Antibody substitutions at the surface of an ArsR family regulator

The binder covered a largely helical surface of a regulatory ArsR family protein from Actinomycetes, where acidic and basic side chains lay among a few nonpolar ones. All structures and changes in binding described here were predicted, and none was measured.

Target sequence: MNPAGVDPFDELAATWFKGLAEPNRVSIVRHLLSGEHRVTDLVEHVGLAQSTVSAHVAVLRRAGMLSSHVHGRATYYALAHPDEIRALLDLVPRGHDASH

Starting antibody Fv: VH: EVQLQESGPSLVKPSQTLSLTCSVTGDSISKRGWSWIRKFPGNKLEYMGYILGSGGTLYHPSLKSRISITRDTSKNQYYLQLNSVTTEDTATYYCARMSLDYWGQGTSVTVSS VL: DIVLTQSPATLSVTPGDSVSLSCRASQSVSSELHWYQQKSHESPRLLIKYASTLDSGIPSRFSGSGSGTDFTLSINSVETEDFGMYFCQQDYGQPYTFGGGTKLEIK

Residues are numbered sequentially along each chain. Initially, the heavy chain covered target Asp83, Arg86, Ala87 and Asp90, while the light chain spanned target Arg30, Leu33, Ser34, Arg86, Asp90 and Arg94. Each design was built from and compared with the best so far, called the reference.

The first design combined heavy-chain S99G with light-chain G93E and Q94R. Ser99 had no steady contact, Gly93 grazed target Arg94, and Gln94 lay against target Asp90. With these substitutions the complex was predicted to be more stable, and it became the reference. Glu93 packed against target Arg94 and hydrogen-bonded to target His96, light-chain Arg94 bonded to the backbone of target Asp90, and heavy-chain Arg32 gained a salt bridge with target Asp83. The added polar contacts probably helped, although no substitution was isolated.

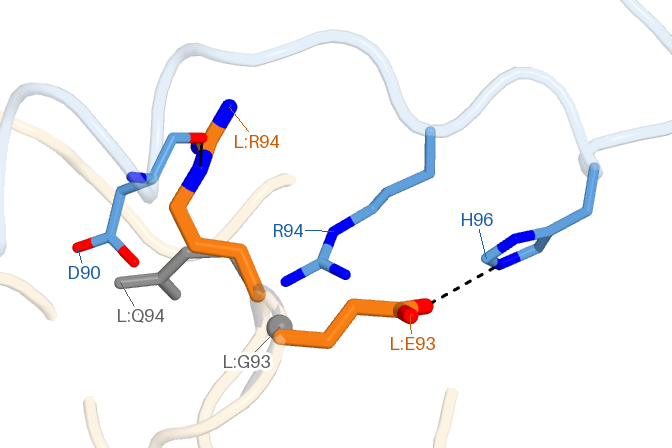
Light-chain G93E and Q94R near target Asp90, Arg94 and His96, with old side chains gray, new ones orange and target residues blue. These views use one predicted model apiece and draw its polar contacts as dashes; the discussion ignores those that don't recur across predictions.

Heavy-chain Y50D came with light-chain Y50K and Y96W. Heavy-chain Tyr50 and light-chain Tyr96 both hydrogen-bonded to target Asp90, while light-chain Tyr50 covered target Leu33 and Ser34. The binder was now expected to bind far less readily. No reliable pose emerged, but an aspartate beside target Asp90 could have been repelled.

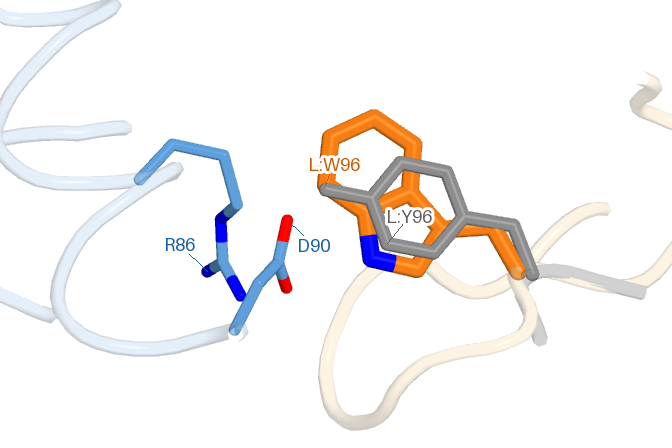
Light-chain Y96W overlaid on the reference pose, near target Arg86 and Asp90.

Heavy-chain G33N and light-chain E93Q altered a glycine whose backbone bonded to target Asp83 and the glutamate beside target Arg94 and His96. The pair seemed highly unfavorable to predicted binding. The pose was uncertain; crowding at the glycine and loss of charge were both plausible causes.

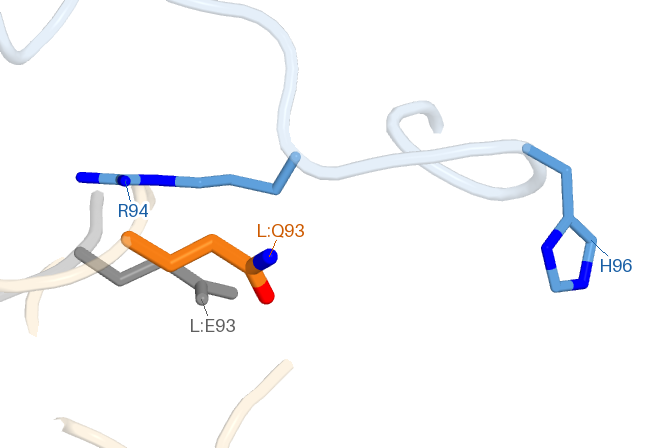
Light-chain E93Q near target Arg94 and His96.

Heavy-chain L58Y and light-chain R94S replaced two residues resting on target Asp90. The resulting complex was computed to be much less stable and could not be placed confidently. Serine was probably too short to reproduce the arginine's backbone bond.

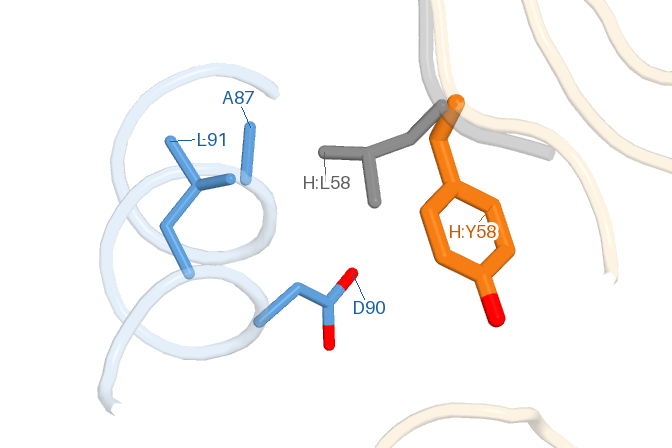
Heavy-chain L58Y overlaid on the reference pose, near target Ala87, Asp90 and Leu91.

Next, heavy-chain L52M accompanied light-chain Q27K and E93L. Leu52 covered target Asp83 and Ala87, Gln27 brushed target His96, and Glu93 hydrogen-bonded to that histidine. So altered, the binder was predicted to bind far less readily. No dependable structure resulted, though leucine could not have kept the glutamate's bond.

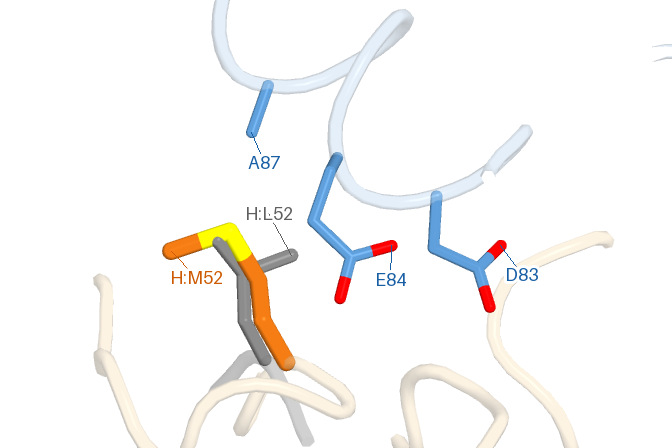
Heavy-chain L52M near target Asp83, Glu84 and Ala87.

Heavy-chain M98F was joined by light-chain T53K and R94Q. Met98 lay against target Asp83 and Arg86, Thr53 had no steady partner, and light-chain Arg94 held the backbone of target Asp90. In the reference, these appeared strongly unfavorable to modelled binding. Phe98 kept both contacts and Lys53 bonded to target Ser34, but Gln94 lost the backbone bond, perhaps outweighing that gain.

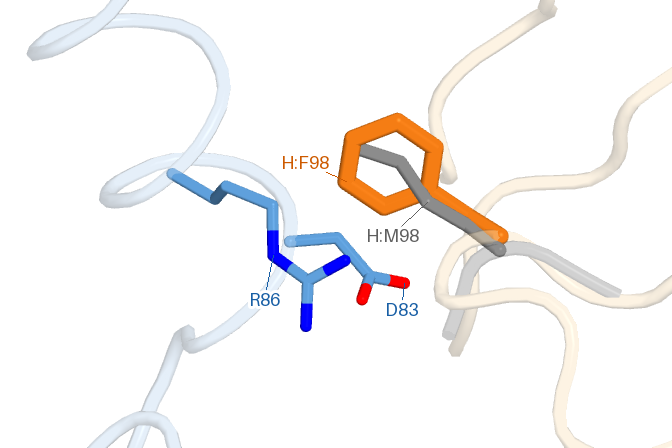
Heavy-chain M98F near target Asp83 and Arg86.

Heavy-chain L52T with light-chain Y50K and D91E changed the leucine over target Asp83 and Ala87, the tyrosine over target Leu33 and Ser34, and an aspartate with a backbone bond to target Arg86. Predicted stability fell sharply. Lys50 bonded to the backbone of target Arg30 and Glu91 formed a salt bridge with target Arg86, but Thr52 only skimmed the surface, suggesting that lost packing mattered.

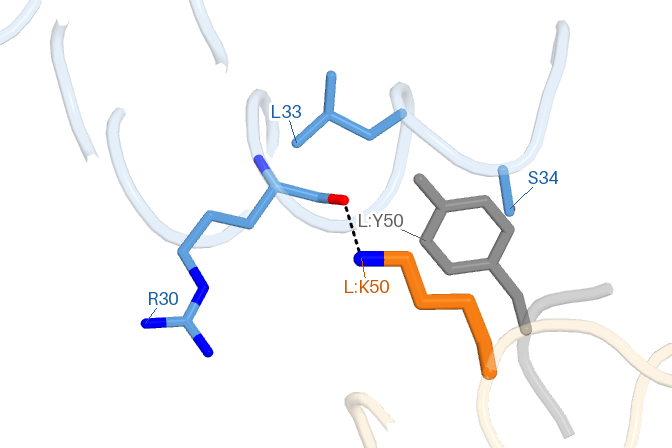
Light-chain Y50K near target Arg30, Leu33 and Ser34.

Light-chain K49W, Y92L and Y96D affected a framework lysine grazing target Ser34 and the tyrosines bonded to target Arg94 and Asp90. This binder was expected to bind much less readily, and its position was unresolved. Asp96 may have set a like charge against target Asp90.

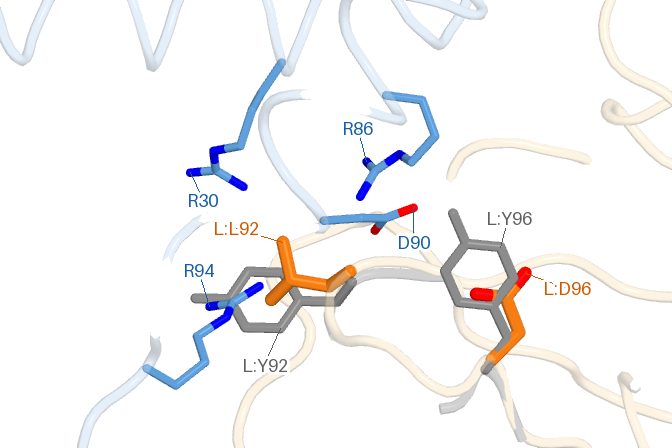
Light-chain Y92L and Y96D overlaid on the reference pose, near target Arg30, Arg86, Asp90 and Arg94.

Heavy-chain L58N was combined with light-chain K49R and E93D, at residues touching target Asp90, Ser34, and Arg94 and His96, respectively. The set seemed very unfavorable to computed binding. Arg49 bonded to the backbone of target Ser34, and Asp93 paired with target Arg94 but no longer reached target His96. Asn58 lost steady contact and heavy-chain Tyr50 lost its bond, so a loosened hold on target Asp90 was a likely cause.

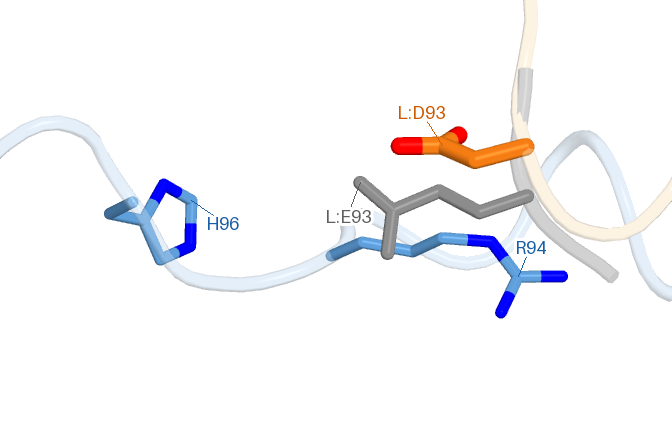
Light-chain E93D near target Arg94 and His96.

Heavy-chain G33M and L52V, with light-chain D91I, replaced two residues beside target Asp83 and the aspartate bonded to target Arg86. The complex was predicted to be far less stable. Met33 packed on target Asp83 and Ala87 without the backbone bond, Val52 and Ile91 made only glancing contacts, and heavy-chain Met98 left target Asp83. The methionine may have displaced its neighbors.

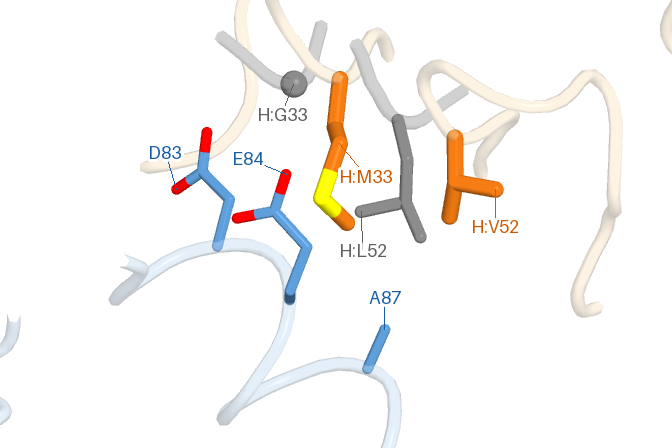
Heavy-chain G33M and L52V near target Asp83, Glu84 and Ala87.

Heavy-chain L58V came with light-chain E32Y and Y50I. Leu58 touched target Asp90, Glu32 formed salt bridges with target Arg30 and Arg86, and Tyr50 covered target Leu33 and Ser34. The binder was now modelled to bind less readily. It shifted, bringing the light chain onto target His31 and His45, while Val58 lost contact and light-chain Asp91 lost its bond to target Arg86. The new contacts apparently did not make up for the old.

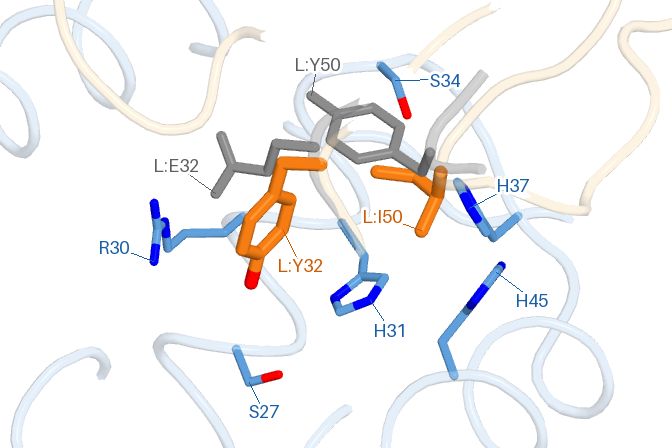
Light-chain Y50I and E32Y with the old binder overlaid on the new pose, near target Arg30, His31, Ser34 and His45.

Heavy-chain G33L, M98L and G99S changed two residues touching target Asp83 and a glycine without steady contacts. Together they appeared highly unfavorable to predicted binding. Leu33 met target Asp83 without the backbone bond, while Leu98 and heavy-chain Leu52 lost that residue, again suggesting crowding. Light-chain Glu93 also lost its bond to target His96.

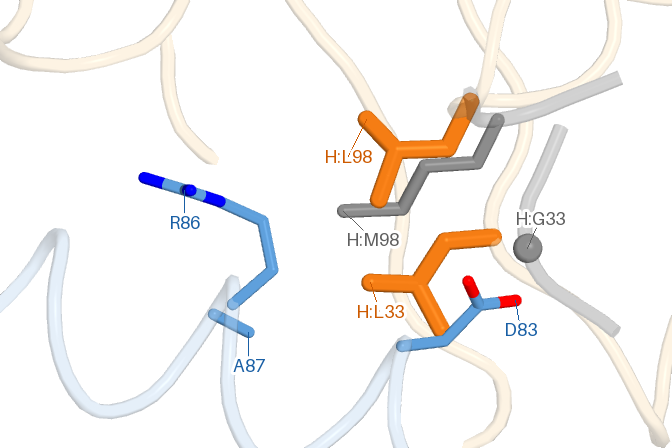
Heavy-chain M98L and G33L near target Asp83, Arg86 and Ala87.

Light-chain Y50L and Y96F removed the ring over target Leu33 and Ser34 and the hydroxyl available to target Asp90. Given both, the complex was expected to be much less stable. No trustworthy pose was found, but phenylalanine's inability to hydrogen-bond offered one explanation.

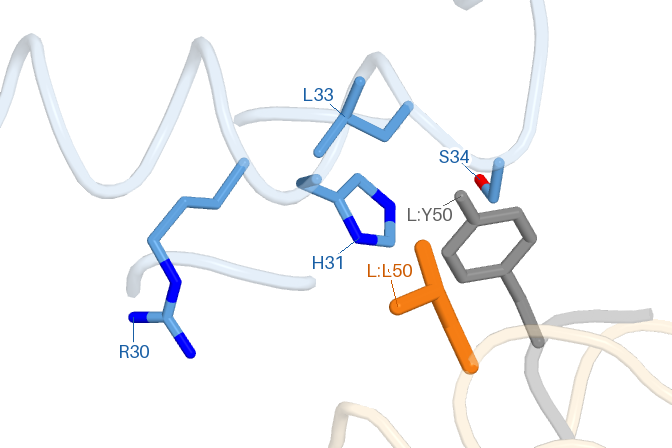
Light-chain Y50L near target Arg30, His31, Leu33 and Ser34.

Light-chain E32D and Y96H altered the glutamate bridging target Arg30 and Arg86 and the tyrosine bonded to target Asp90. This design was predicted to bind more readily and became the reference. Asp32 kept both salt bridges, light-chain His96 kept the hydrogen bond, and light-chain Ser30 gained one to target Arg30. Shorter side chains with similar bonding may have allowed a closer fit.

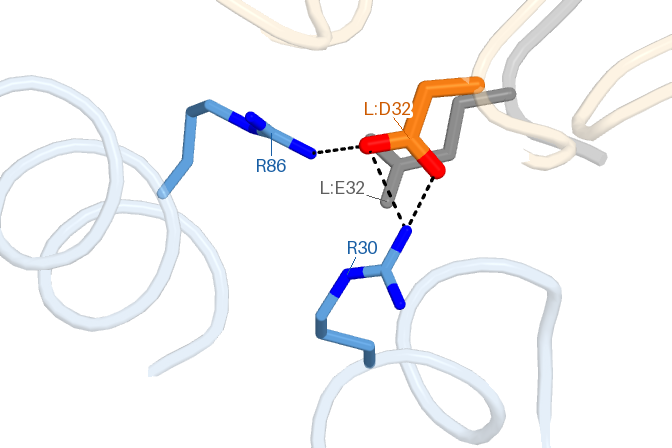
Light-chain E32D near target Arg30 and Arg86.

Heavy-chain L58R and M98H accompanied light-chain K49Y. Leu58 now covered target Asp90 and Leu91, Met98 lay against target Asp83 and Arg86, and Lys49 grazed target Ser34. The combination seemed strongly unfavorable to computed binding. The pose was indeterminate, though polar replacements may have suited the two packing positions poorly.

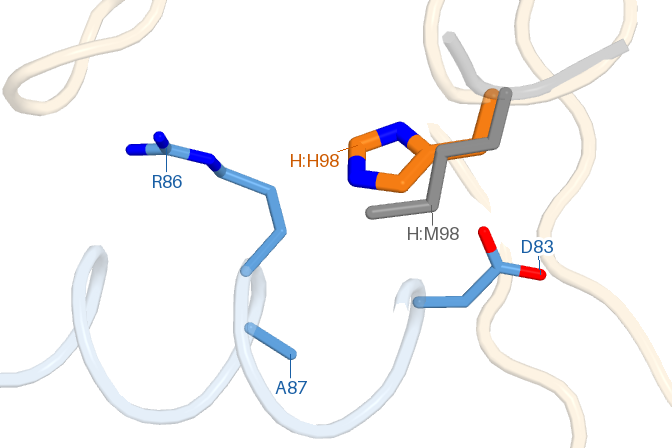
Heavy-chain M98H overlaid on the reference pose, near target Asp83, Arg86 and Ala87.

Light-chain D32S, D91E and Y92F followed. Asp32 paired with target Arg30 and Arg86, Asp91 by now also formed a salt bridge with target Arg86, and Tyr92 packed and bonded against target Arg94. The complex was predicted to be more stable, and this design became the reference. Glu91 kept its salt bridge and Phe92 the backbone bond, but Ser32 barely reached target Arg30, and heavy-chain Arg32 approached the like charge of target Arg86. These contacts did not explain the gain.

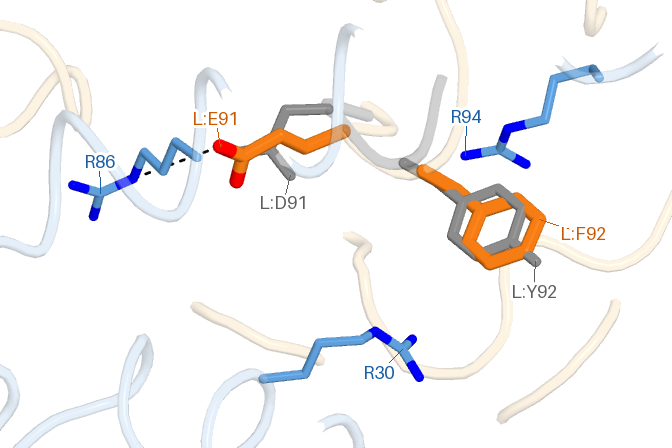
Light-chain Y92F and D91E near target Arg30, Arg86 and Arg94.

Heavy-chain G33L and Y50L replaced the glycine bonded to target Asp83 and the tyrosine touching target Ala87 and Asp90. The binder was expected to bind far less readily. Leu33 kept the backbone bond, but Leu50 and heavy-chain Leu52 lost their contacts. That loss probably outweighed new light-chain bonds from Tyr50 to target Arg86 and from Arg94 to target Asp90.

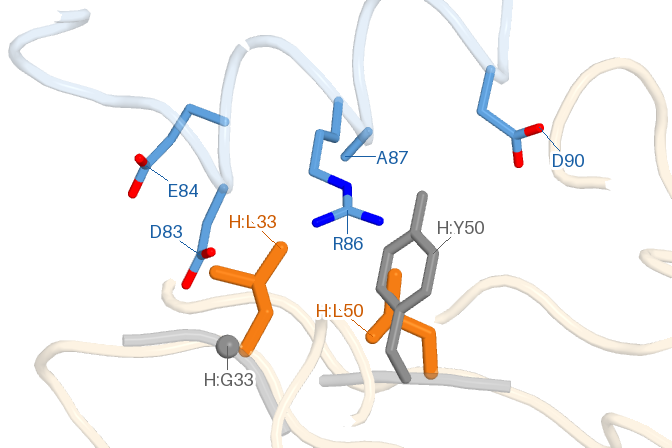
Heavy-chain G33L and Y50L near target Asp83, Arg86, Ala87 and Asp90.

The best design carried heavy-chain S99G and light-chain E32S, D91E, Y92F, G93E, Q94R and Y96H. Its interface was confidently modelled, and its predicted binding far exceeded that of the starting antibody.

Final sequence: VH: EVQLQESGPSLVKPSQTLSLTCSVTGDSISKRGWSWIRKFPGNKLEYMGYILGSGGTLYHPSLKSRISITRDTSKNQYYLQLNSVTTEDTATYYCARMGLDYWGQGTSVTVSS VL: DIVLTQSPATLSVTPGDSVSLSCRASQSVSSSLHWYQQKSHESPRLLIKYASTLDSGIPSRFSGSGSGTDFTLSINSVETEDFGMYFCQQEFERPHTFGGGTKLEIK

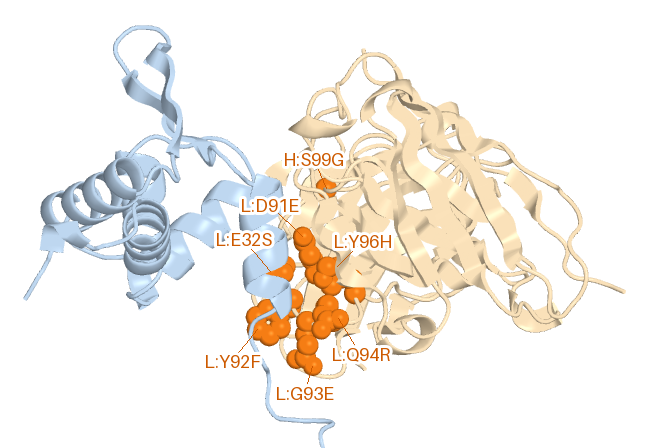
The final complex, with the target pale blue, the binder pale orange and side chains differing from the start as orange spheres.

Because substitutions came in groups, preferences at single positions remained inferences. The predictions favored surrounding target Asp90 with hydrogen-bond donors, namely heavy-chain Tyr50 and light-chain Arg94 and His96, and meeting target Arg86 and Arg94 with light-chain Glu91 and Glu93. Along the same helix, they favored side-chain-free heavy-chain Gly33 and positively charged heavy-chain Arg32 at target Asp83, with nonpolar packing from heavy-chain Leu52, Leu58 and Met98. Light-chain Tyr50 suited target Leu33 and Ser34, while light-chain position 32 accepted a small polar residue without needing a charge. The predictions disfavored designs that enlarged heavy-chain Gly33, shortened the packing leucines, or put acidic or non-bonding side chains in place of the donors around target Asp90.